Reshaping a minibinder against glutathione peroxidase

Target, glutathione peroxidase: MTLSDFSINDTHGKHIPLSCFNGQVLLISNTASECSFTKQYAELEALHQRYYSEGLIVIGFPCNQFGKQEPKSNDEILDFCQKNYGVTFLLSEKINVNGVHADPLWQWVTEEKPGIFATTQIKWNFSKFLIDRNGKVVGRYGPLTQPKKLSTHIEELLKQ

Starting binder, 63 residues: QSEEERDFKIDQMMAEIFHPFFPEMKKEIREKNPDFSEDEVIEKMRKIIRKKLFALMKEAANQ

Predicted structure:
């Protein structure tokens, strides 16, 4: 399986096949607007702004599974992120990343890049994955890794 | 592996082990340091967790 086998819905429920991003580099993250890590929204936006024209696609996936820190509706999440962090990158509808109802994309990325201790489960808000231009999952990063630290890896993937 | 890739793995390990304690640790740090920004609270927590992780790794290496 590759990235092109999956689809997502945006905050309005619009279907987006990920094959529309073929040949581009993706940075995806599960997000929560009431989490103390919300500075990462601004850092994700900075990566989006810096690298979008070179082929970086940033997608945030709102998720309420960690500390119940994403209770808002999809419209409220979008408004909050735009107002407080100037987010212009794509946001999906609110999803699950773990369990029987986990989004298929997130089931796939966690299986392709397991955690350090051989578990696949996402452990907290603002976990991140990099997907290369060939649709291969090439990096997994935890909540304590600042998005701004990913620039060198992103640039390497963009040069492919 | 580059130094940067090693740092990413250390950060991932810290989160995978200590994520259940993030809310409680941050609360305690805020209480002891009421003037800290959110960034300062997170950085303090990160330093504490890093120290705990290396202590665990050292203990495991001695078994």
């Amino acid at each position: 399986m590759t990235l092109s086998d999956f689809s997502i819905n945006d905050t309005h429920g619009k279907h987006i096949p990920l094959s529309c991003f073929n040949g581009q580099v993706l940075l995806i993250s599960n997000t929560a607007s009431e989490c103390s890590f919300t500075k990462q929204y601004a850092e994700l936006e900075a990566l989006h702004q810096r690298y979008y024209s070179e082929g970086l696609i940033v997608i945030g996936f709102p998720c309420n599974q960690f500390g119940k820190q994403e209770p808002k509706s999809n419209d409220e999440i979008l408004d909050f992120c735009q107002k407080n962090y100037g987010v212009t990158f794509l946001l999906s509808e609110k999803i699950n990343v773990n369990g029987v109802h986990a989004d298929p994309l997130w089931q796939w990325v966690t299986e392709e890049k397991p955690g350090i201790f051989a578990t696949t489960q996402i452990k907290w808000n603002f976990s991140k994955f990099l997907i290369d231009r060939n649709g291969k999952v090439v990096g997994r990063y935890g909540p304590l890794t600042q998005p701004k630290k990913l620039s060198t890896h992103i640039e390497e993937l963009l040069k492919q | 592996q580059s130094e940067e890739e090693r740092d990413f793995k250390i950060d991932q390990m810290m989160a995978e082990i200590f994520h259940p304690f993030f809310p409680e640790m941050k609360k305690e740090i805020r209480e002891k340091n009421p003037d800290f920004s959110e960034d300062e609270v997170i950085e303090k927590m990160r330093k504490i967790i890093r120290k705990k992780l290396f202590a665990l790794m050292k203990e495991a290496a001695n078994q």

The site consists largely of target loops, which present Ser36 and Phe37, Ile116 and Phe117, Lys123 and Trp124, and Gly142 to Thr145. The target's Tyr141 lies on a strand, and its Lys39 and Lys149 on helices. The binder's first helix makes most of the starting contacts, while its second reaches target Phe37 and Lys39.

All structures and binding outcomes here are computed, not measured. Each variant carries mutations in the parent, meaning the best binder so far.

Q: Binder Met13, in the first helix, rests on target Ile116 and Phe117, while binder Asp39, in the second, forms a salt bridge with target Lys39. What follows from changing methionine 13 to leucine and aspartate 39 to glutamate?

A: Predicted affinity is lower, and the parent stays. The variant has no reliable modelled placement, so contacts cannot show which of these conservative mutations matters.

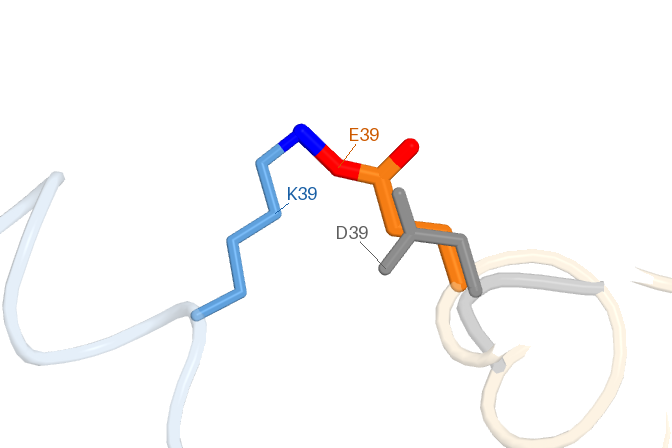
Aspartate 39 to glutamate beside target Lys39, with the old side chain gray, the new one orange and target residues blue. Each close-up shows one of several predicted models, with close polar atoms joined by dashes; the description keeps to bonds found in a majority of the models.

Q: In the binder's first helix, Phe8 lies against target Tyr141, Thr145, Lys149, Leu150 and His153, and Gln12 touches target Ile116. What about phenylalanine 8 to tyrosine with glutamine 12 to tyrosine?

A: The pair is expected to hurt and is dropped. No trustworthy complex emerges. Burying a hydroxyl at position 8 or fitting a ring at position 12 could be costly.

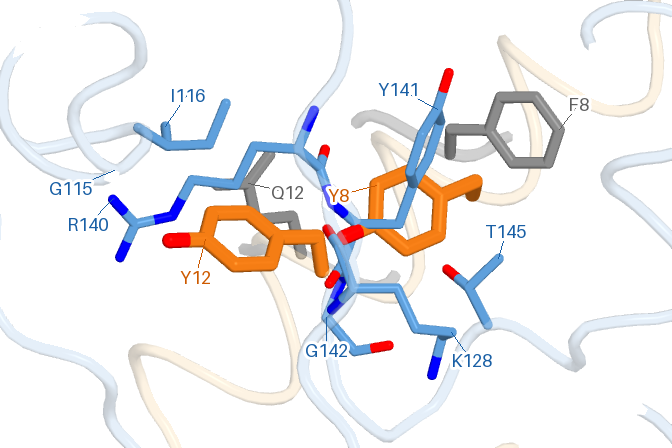
Phenylalanine 8 and glutamine 12 to tyrosine, overlaid on the parent's pose near target Ile116, Tyr141 and Thr145.

Q: Further along that helix, binder Ala15 touches target Pro143 and Leu144, binder His19 hydrogen-bonds to the target's Lys123 backbone, and binder Phe22 meets target Phe37, Trp124 and Leu144. How do alanine 15 to tryptophan, histidine 19 to tryptophan and phenylalanine 22 to isoleucine fare?

A: This variant has lower predicted affinity and is set aside. Its placement is uncertain, though the bulky tryptophans may crowd the interface.

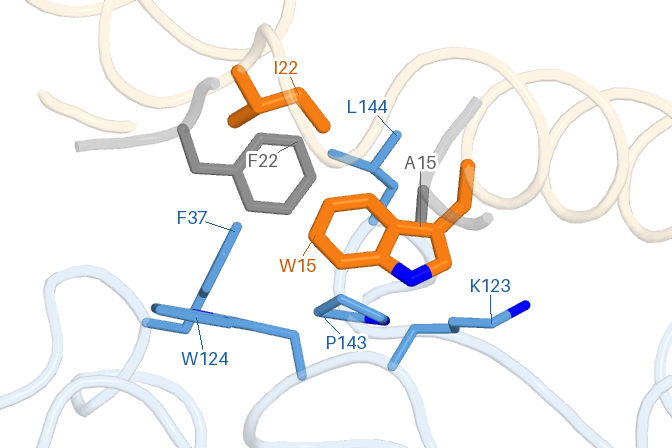
Alanine 15 to tryptophan and phenylalanine 22 to isoleucine, near target Phe37, Trp124, Pro143 and Leu144.

Q: Binder Lys26, in the first helix, hydrogen-bonds to target Ser36. What does lysine 26 to phenylalanine do?

A: It is expected to help, and the variant becomes the parent. Phe26 lies against target Ser36, and binder Glu38 gains a hydrogen bond to the target's Lys39 backbone. A ring covering this loop plausibly offers more than a flexible lysine whose hydrogen bond competes with water.

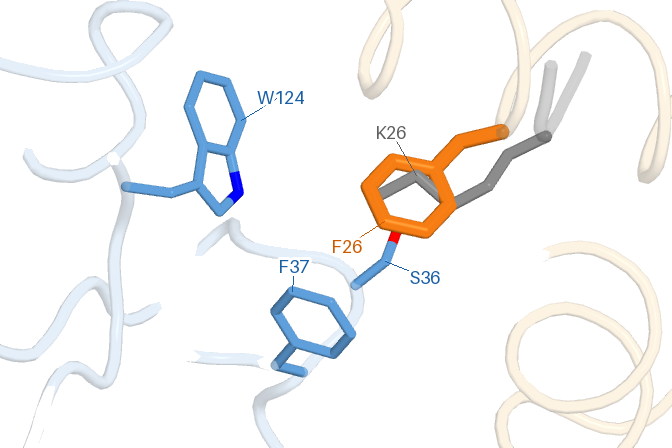
Lysine 26 to phenylalanine, with target Ser36, Phe37 and Trp124.

Q: Binder Met25, in the first helix, has no steady target contact. Binder Glu38, in the second, hydrogen-bonds to the target's Thr38 and Lys39 backbone. What comes of methionine 25 to alanine with glutamate 38 to aspartate?

A: Predicted affinity is higher, and both mutations are kept. Ala25 remains off the interface, and Asp38 only grazes target Ser36 and Thr38. The contacts do not explain the gain.

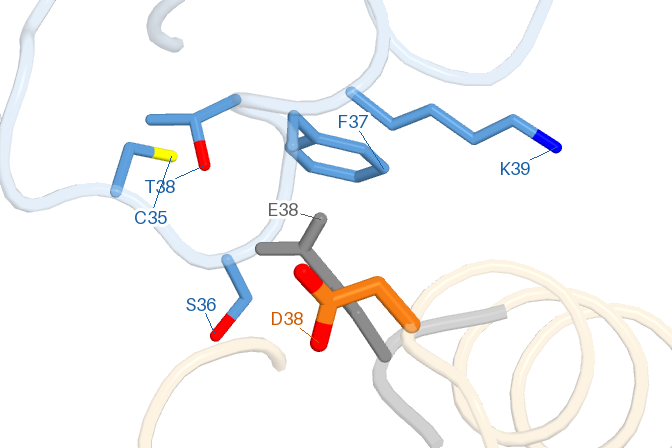
Glutamate 38 to aspartate, beside target Ser36, Thr38 and Lys39.

Q: In the binder's first helix, Glu4 brushes target Lys149, Thr152 and His153, and Glu5 brushes that same histidine. Binder Asp11 touches target Leu144, and binder Glu16 meets target Gly115 and Ile116, hydrogen-bonding to the latter's backbone. What of glutamate 4 to tyrosine, glutamate 5 to aspartate, aspartate 11 to tyrosine and glutamate 16 to tyrosine?

A: Together they are expected to hurt badly, so the parent stands. No dependable pose results. Replacing interface carboxylates with large rings may disrupt the helix's fit.

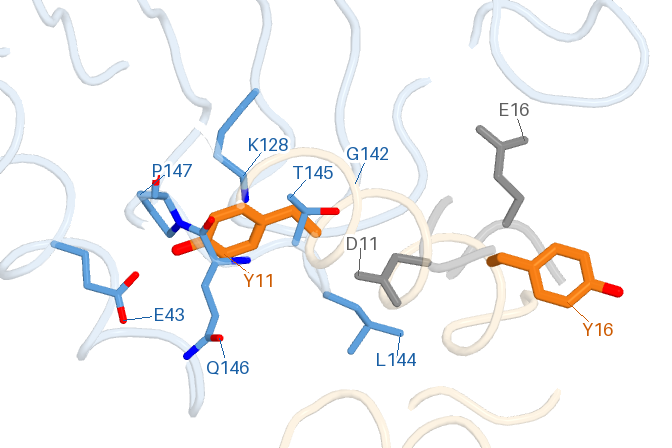
Glutamate 16 and aspartate 11 to tyrosine, overlaid on the parent's pose near target Lys128, Leu144 and Thr145.

Q: Binder Phe8 still lies against target Tyr141, Thr145, Lys149, Leu150 and His153, and binder Ile42, in the second helix, touches target Phe37. How does phenylalanine 8 to methionine with isoleucine 42 to leucine compare?

A: Predicted affinity is far lower, and neither is kept. The binder cannot be placed reliably. Both positions stay hydrophobic, which suggests that shape matters at one or both.

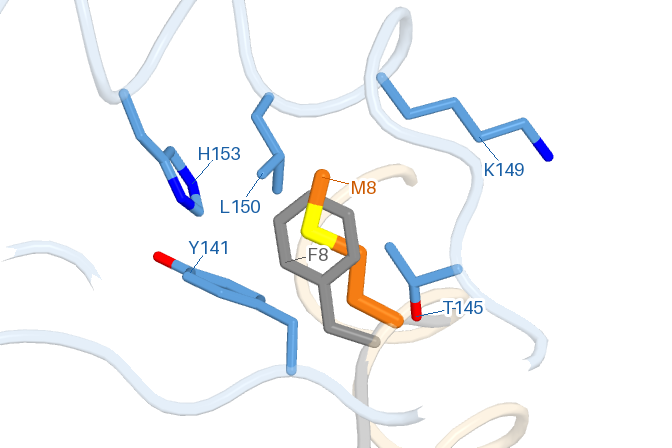
Phenylalanine 8 to methionine, among target Tyr141, Thr145, Lys149, Leu150 and His153.

Q: Binder Glu4 skims target Lys149, Thr152 and His153. What is the effect of glutamate 4 to isoleucine?

A: Predicted affinity is about the same, and the parent is retained. Ile4 only brushes target His153, so this position probably contributes little.

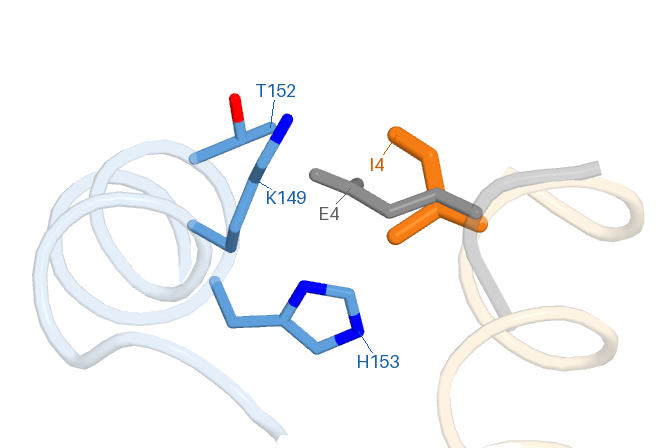
Glutamate 4 to isoleucine, near target Lys149, Thr152 and His153.

Q: In the parent, Gln12 touches target Ile116, Ala15 touches target Pro143, Phe22 meets target Phe37, Trp124 and Leu144, and Phe26 covers target Ser36 and Phe37. What happens with glutamine 12 to glutamate, alanine 15 to serine, phenylalanine 22 to tyrosine and phenylalanine 26 to leucine?

A: The set is expected to hurt greatly and is discarded. Glu12 still touches target Ile116, Ser15 hydrogen-bonds to the target's Leu144 backbone, Tyr22 adds target Pro143, and Leu26 loses target Phe37. Binder Glu16 trades its hydrogen bond to target Ile116 for a salt bridge with target Lys123, and binder Arg46 nears the like-charged target Lys149. That repulsion, or hydroxyls on a nonpolar patch, may outweigh the new bonds.

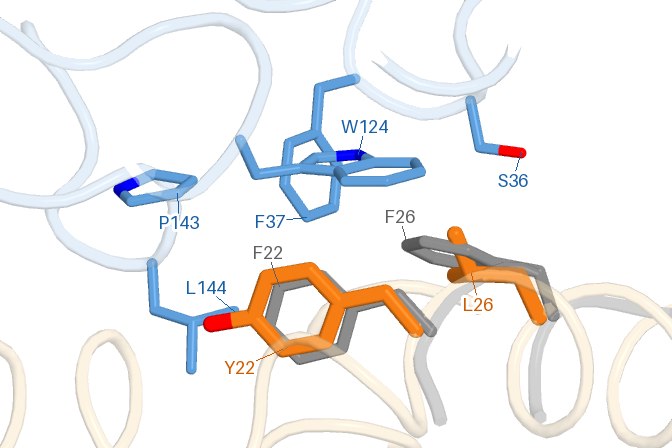
Phenylalanine 22 to tyrosine and phenylalanine 26 to leucine, with target Ser36, Phe37, Trp124 and Leu144.

Q: Binder Lys9, in the first helix, has no steady target contact, while binder Gln12, Ala15 and Ile42 touch target Ile116, Pro143 and Phe37 respectively. What about lysine 9 to glutamate, glutamine 12 to glutamate, alanine 15 to valine and isoleucine 42 to valine?

A: Predicted affinity is higher, making this the parent. Glu9 reaches target Ile116, and Glu12 adds target Tyr141 and a hydrogen bond to the target's Gly142 backbone. Val15 nestles against target Lys123, Pro143 and Leu144, and Val42 against target Ser36 and Phe37. Binder Glu16 again swaps its backbone bond for the salt bridge. Fuller packing may contribute, but no mutation is isolated, and Glu12 also appears in the preceding, poorer variant.

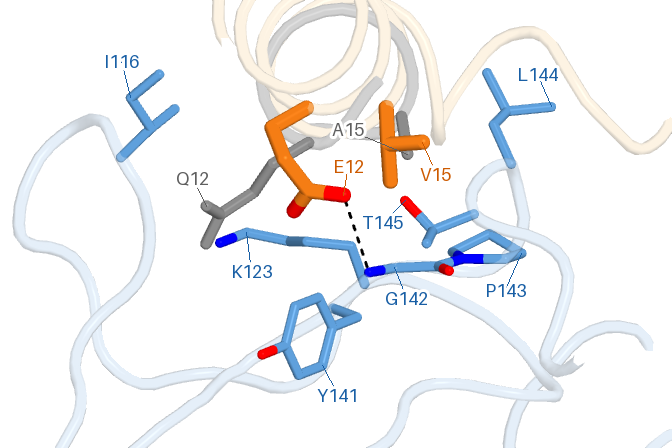
Glutamine 12 to glutamate and alanine 15 to valine, with target Lys123, Tyr141, Gly142 and Pro143.

Q: Binder Phe8 now touches only target Tyr141, and Met45 and Glu59, in the binder's second helix, have no steady target contact. What results from phenylalanine 8 to isoleucine, methionine 45 to phenylalanine and glutamate 59 to lysine?

A: These are expected to help, and all carry forward. Ile8 meets target Tyr141 and Thr145, Phe45 reaches target Phe37 and Leu144, and Lys59 stays clear. Binder Glu12 gains a hydrogen bond to target Thr145, while binder Glu9 leaves target Ile116. The added nonpolar packing is a plausible cause, though the credit cannot be divided.

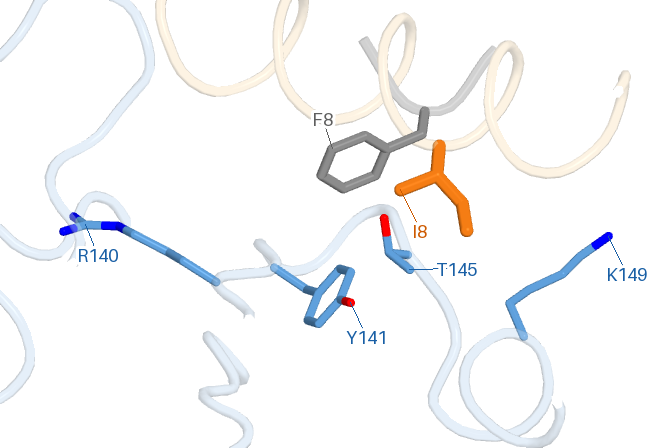
Phenylalanine 8 to isoleucine, beside target Tyr141 and Thr145.

Q: Binder Asp39 forms a salt bridge with target Lys39. What does aspartate 39 to glutamate do alone?

A: It leaves predicted affinity essentially unchanged and is not adopted. Glu39 keeps the bridge and also rests against the lysine, so either length seems adequate. This casts suspicion on binder Leu13 in the first variant, although the parent differs.

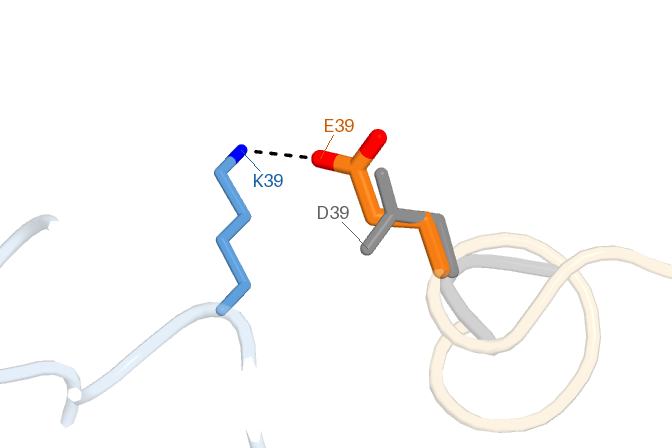
Aspartate 39 to glutamate, facing target Lys39.

Q: Binder Glu4 grazes target Lys149 and Thr152, and binder Met13 touches target Ile116. Binder Glu16 meets target Ile116 and Phe117 and pairs with target Lys123, while Arg46, in the binder's second helix, hydrogen-bonds to the target's Leu144 backbone. How do glutamate 4 to leucine, methionine 13 to alanine, glutamate 16 to lysine and arginine 46 to lysine fare?

A: Much lower predicted affinity leaves the parent in place. No convincing pose is found. Reversing the charge beside target Lys123 is a likely cost, as is trimming the methionine.

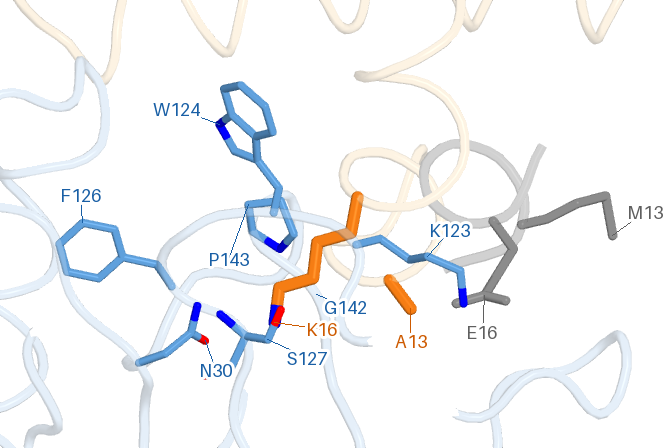
Glutamate 16 to lysine and methionine 13 to alanine, overlaid on the parent's pose near target Lys123, Trp124 and Pro143.

Q: Binder Glu4 lightly touches target Lys149 and Thr152, and binder Phe22 rests on target Trp124. What follows from glutamate 4 to tyrosine with phenylalanine 22 to tryptophan?

A: The pair is expected to hurt severely and is dropped. Tyr4 hydrogen-bonds to the target's Lys149 backbone, and Trp22 spreads over target Phe37, Trp124, Pro143 and Leu144. However, binder Phe26 loses target Trp124 and binder Phe45 loses target Phe37, suggesting that the larger ring displaces its neighbours.

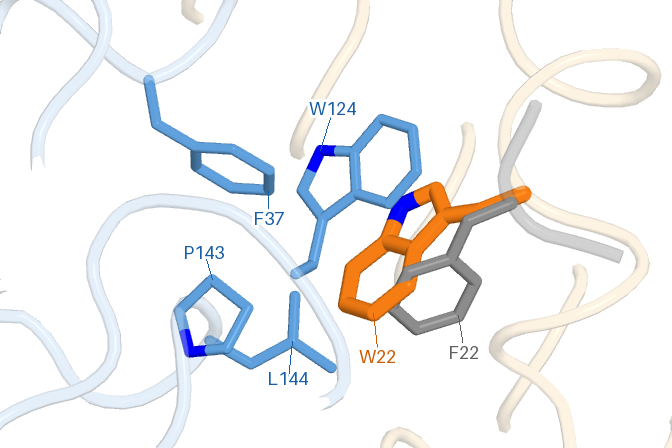
Phenylalanine 22 to tryptophan, among target Phe37, Trp124, Pro143 and Leu144.

Q: Binder Met13 touches target Ile116, and binder Val15 meets target Lys123, Pro143 and Leu144. What about methionine 13 to phenylalanine with valine 15 to methionine?

A: Predicted affinity is far lower, so neither is kept. Phe13 adds target Phe117, Met15 exchanges target Leu144 for Trp124, and binder Glu16 stops packing against target Lys123. The longer side chain at position 15 may overfill its space, though Phe13 could share the blame.

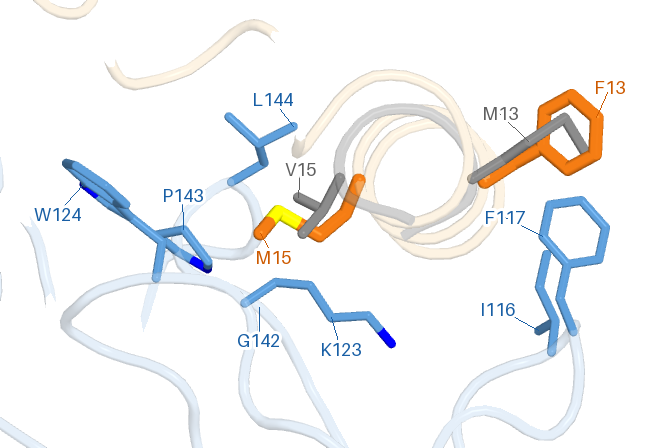
Valine 15 to methionine and methionine 13 to phenylalanine, with target Ile116, Phe117, Lys123 and Trp124.

Q: Binder Glu12 touches target Tyr141 and hydrogen-bonds to target Gly142 and Thr145. Binder Met13, Val15 and Phe22 hold the parent contacts just described. What comes of glutamate 12 to aspartate, methionine 13 to phenylalanine, valine 15 to isoleucine and phenylalanine 22 to tyrosine?

A: They are expected to hurt greatly, and the parent stays. The variant's placement is unresolved. Aspartate may be too short for glutamate's hydrogen bonds, and the other mutations all add bulk.

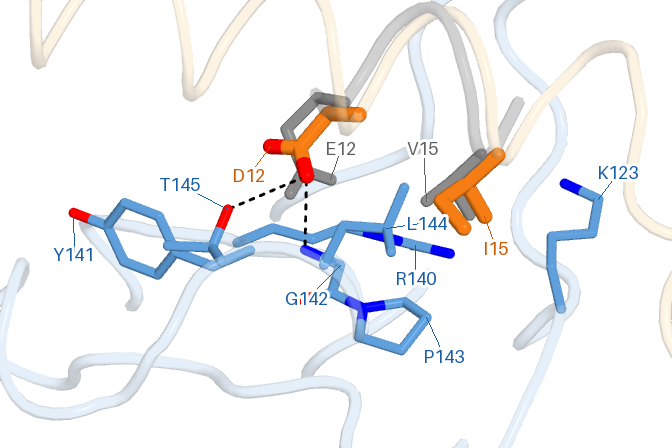
Glutamate 12 to aspartate and valine 15 to isoleucine, near target Tyr141, Gly142, Pro143 and Thr145.

The best design overall is the variant that introduces Ile8, Phe45 and Lys59, and it inherits Glu9, Glu12, Val15, Ala25, Phe26, Asp38 and Val42. Its predicted affinity is far higher than the starting binder's, and its interface is modelled with confidence.

Final binder: QSEEERDIEIDEMMVEIFHPFFPEAFKEIREKNPDFSDDEVVEKFRKIIRKKLFALMKKAANQ

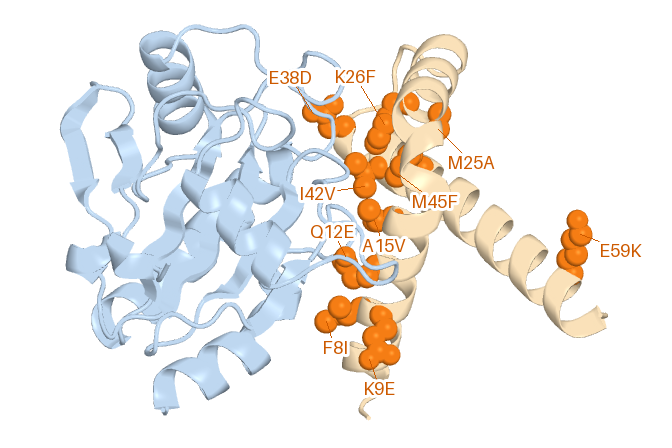
The whole final complex, with the target pale blue, the binder pale orange and side chains that differ from the start as orange spheres.

The predictions favor a closely fitted hydrophobic surface over target Phe37, Trp124, Pro143 and Leu144, built from phenylalanines at binder positions 22, 26 and 45 and compact valines at 15 and 42. Binder Ile8 covers target Tyr141, and binder Met13 and Ile17 cover target Ile116 and Phe117. Only Phe26 shows its predicted benefit as a lone mutation, so the other preferences are less certain.

Around that surface, the predictions favor acidic binder residues: glutamate at 12 for target Gly142 and Thr145, glutamate at 16 for target Lys123, and either aspartate or glutamate at 39 for target Lys39. They disfavor every combination tried that replaces binder Met13, Glu16 or Phe22, or that gives position 15 a polar side chain or one larger than valine. Extra bulk appears useful only where it leaves neighbouring contacts intact.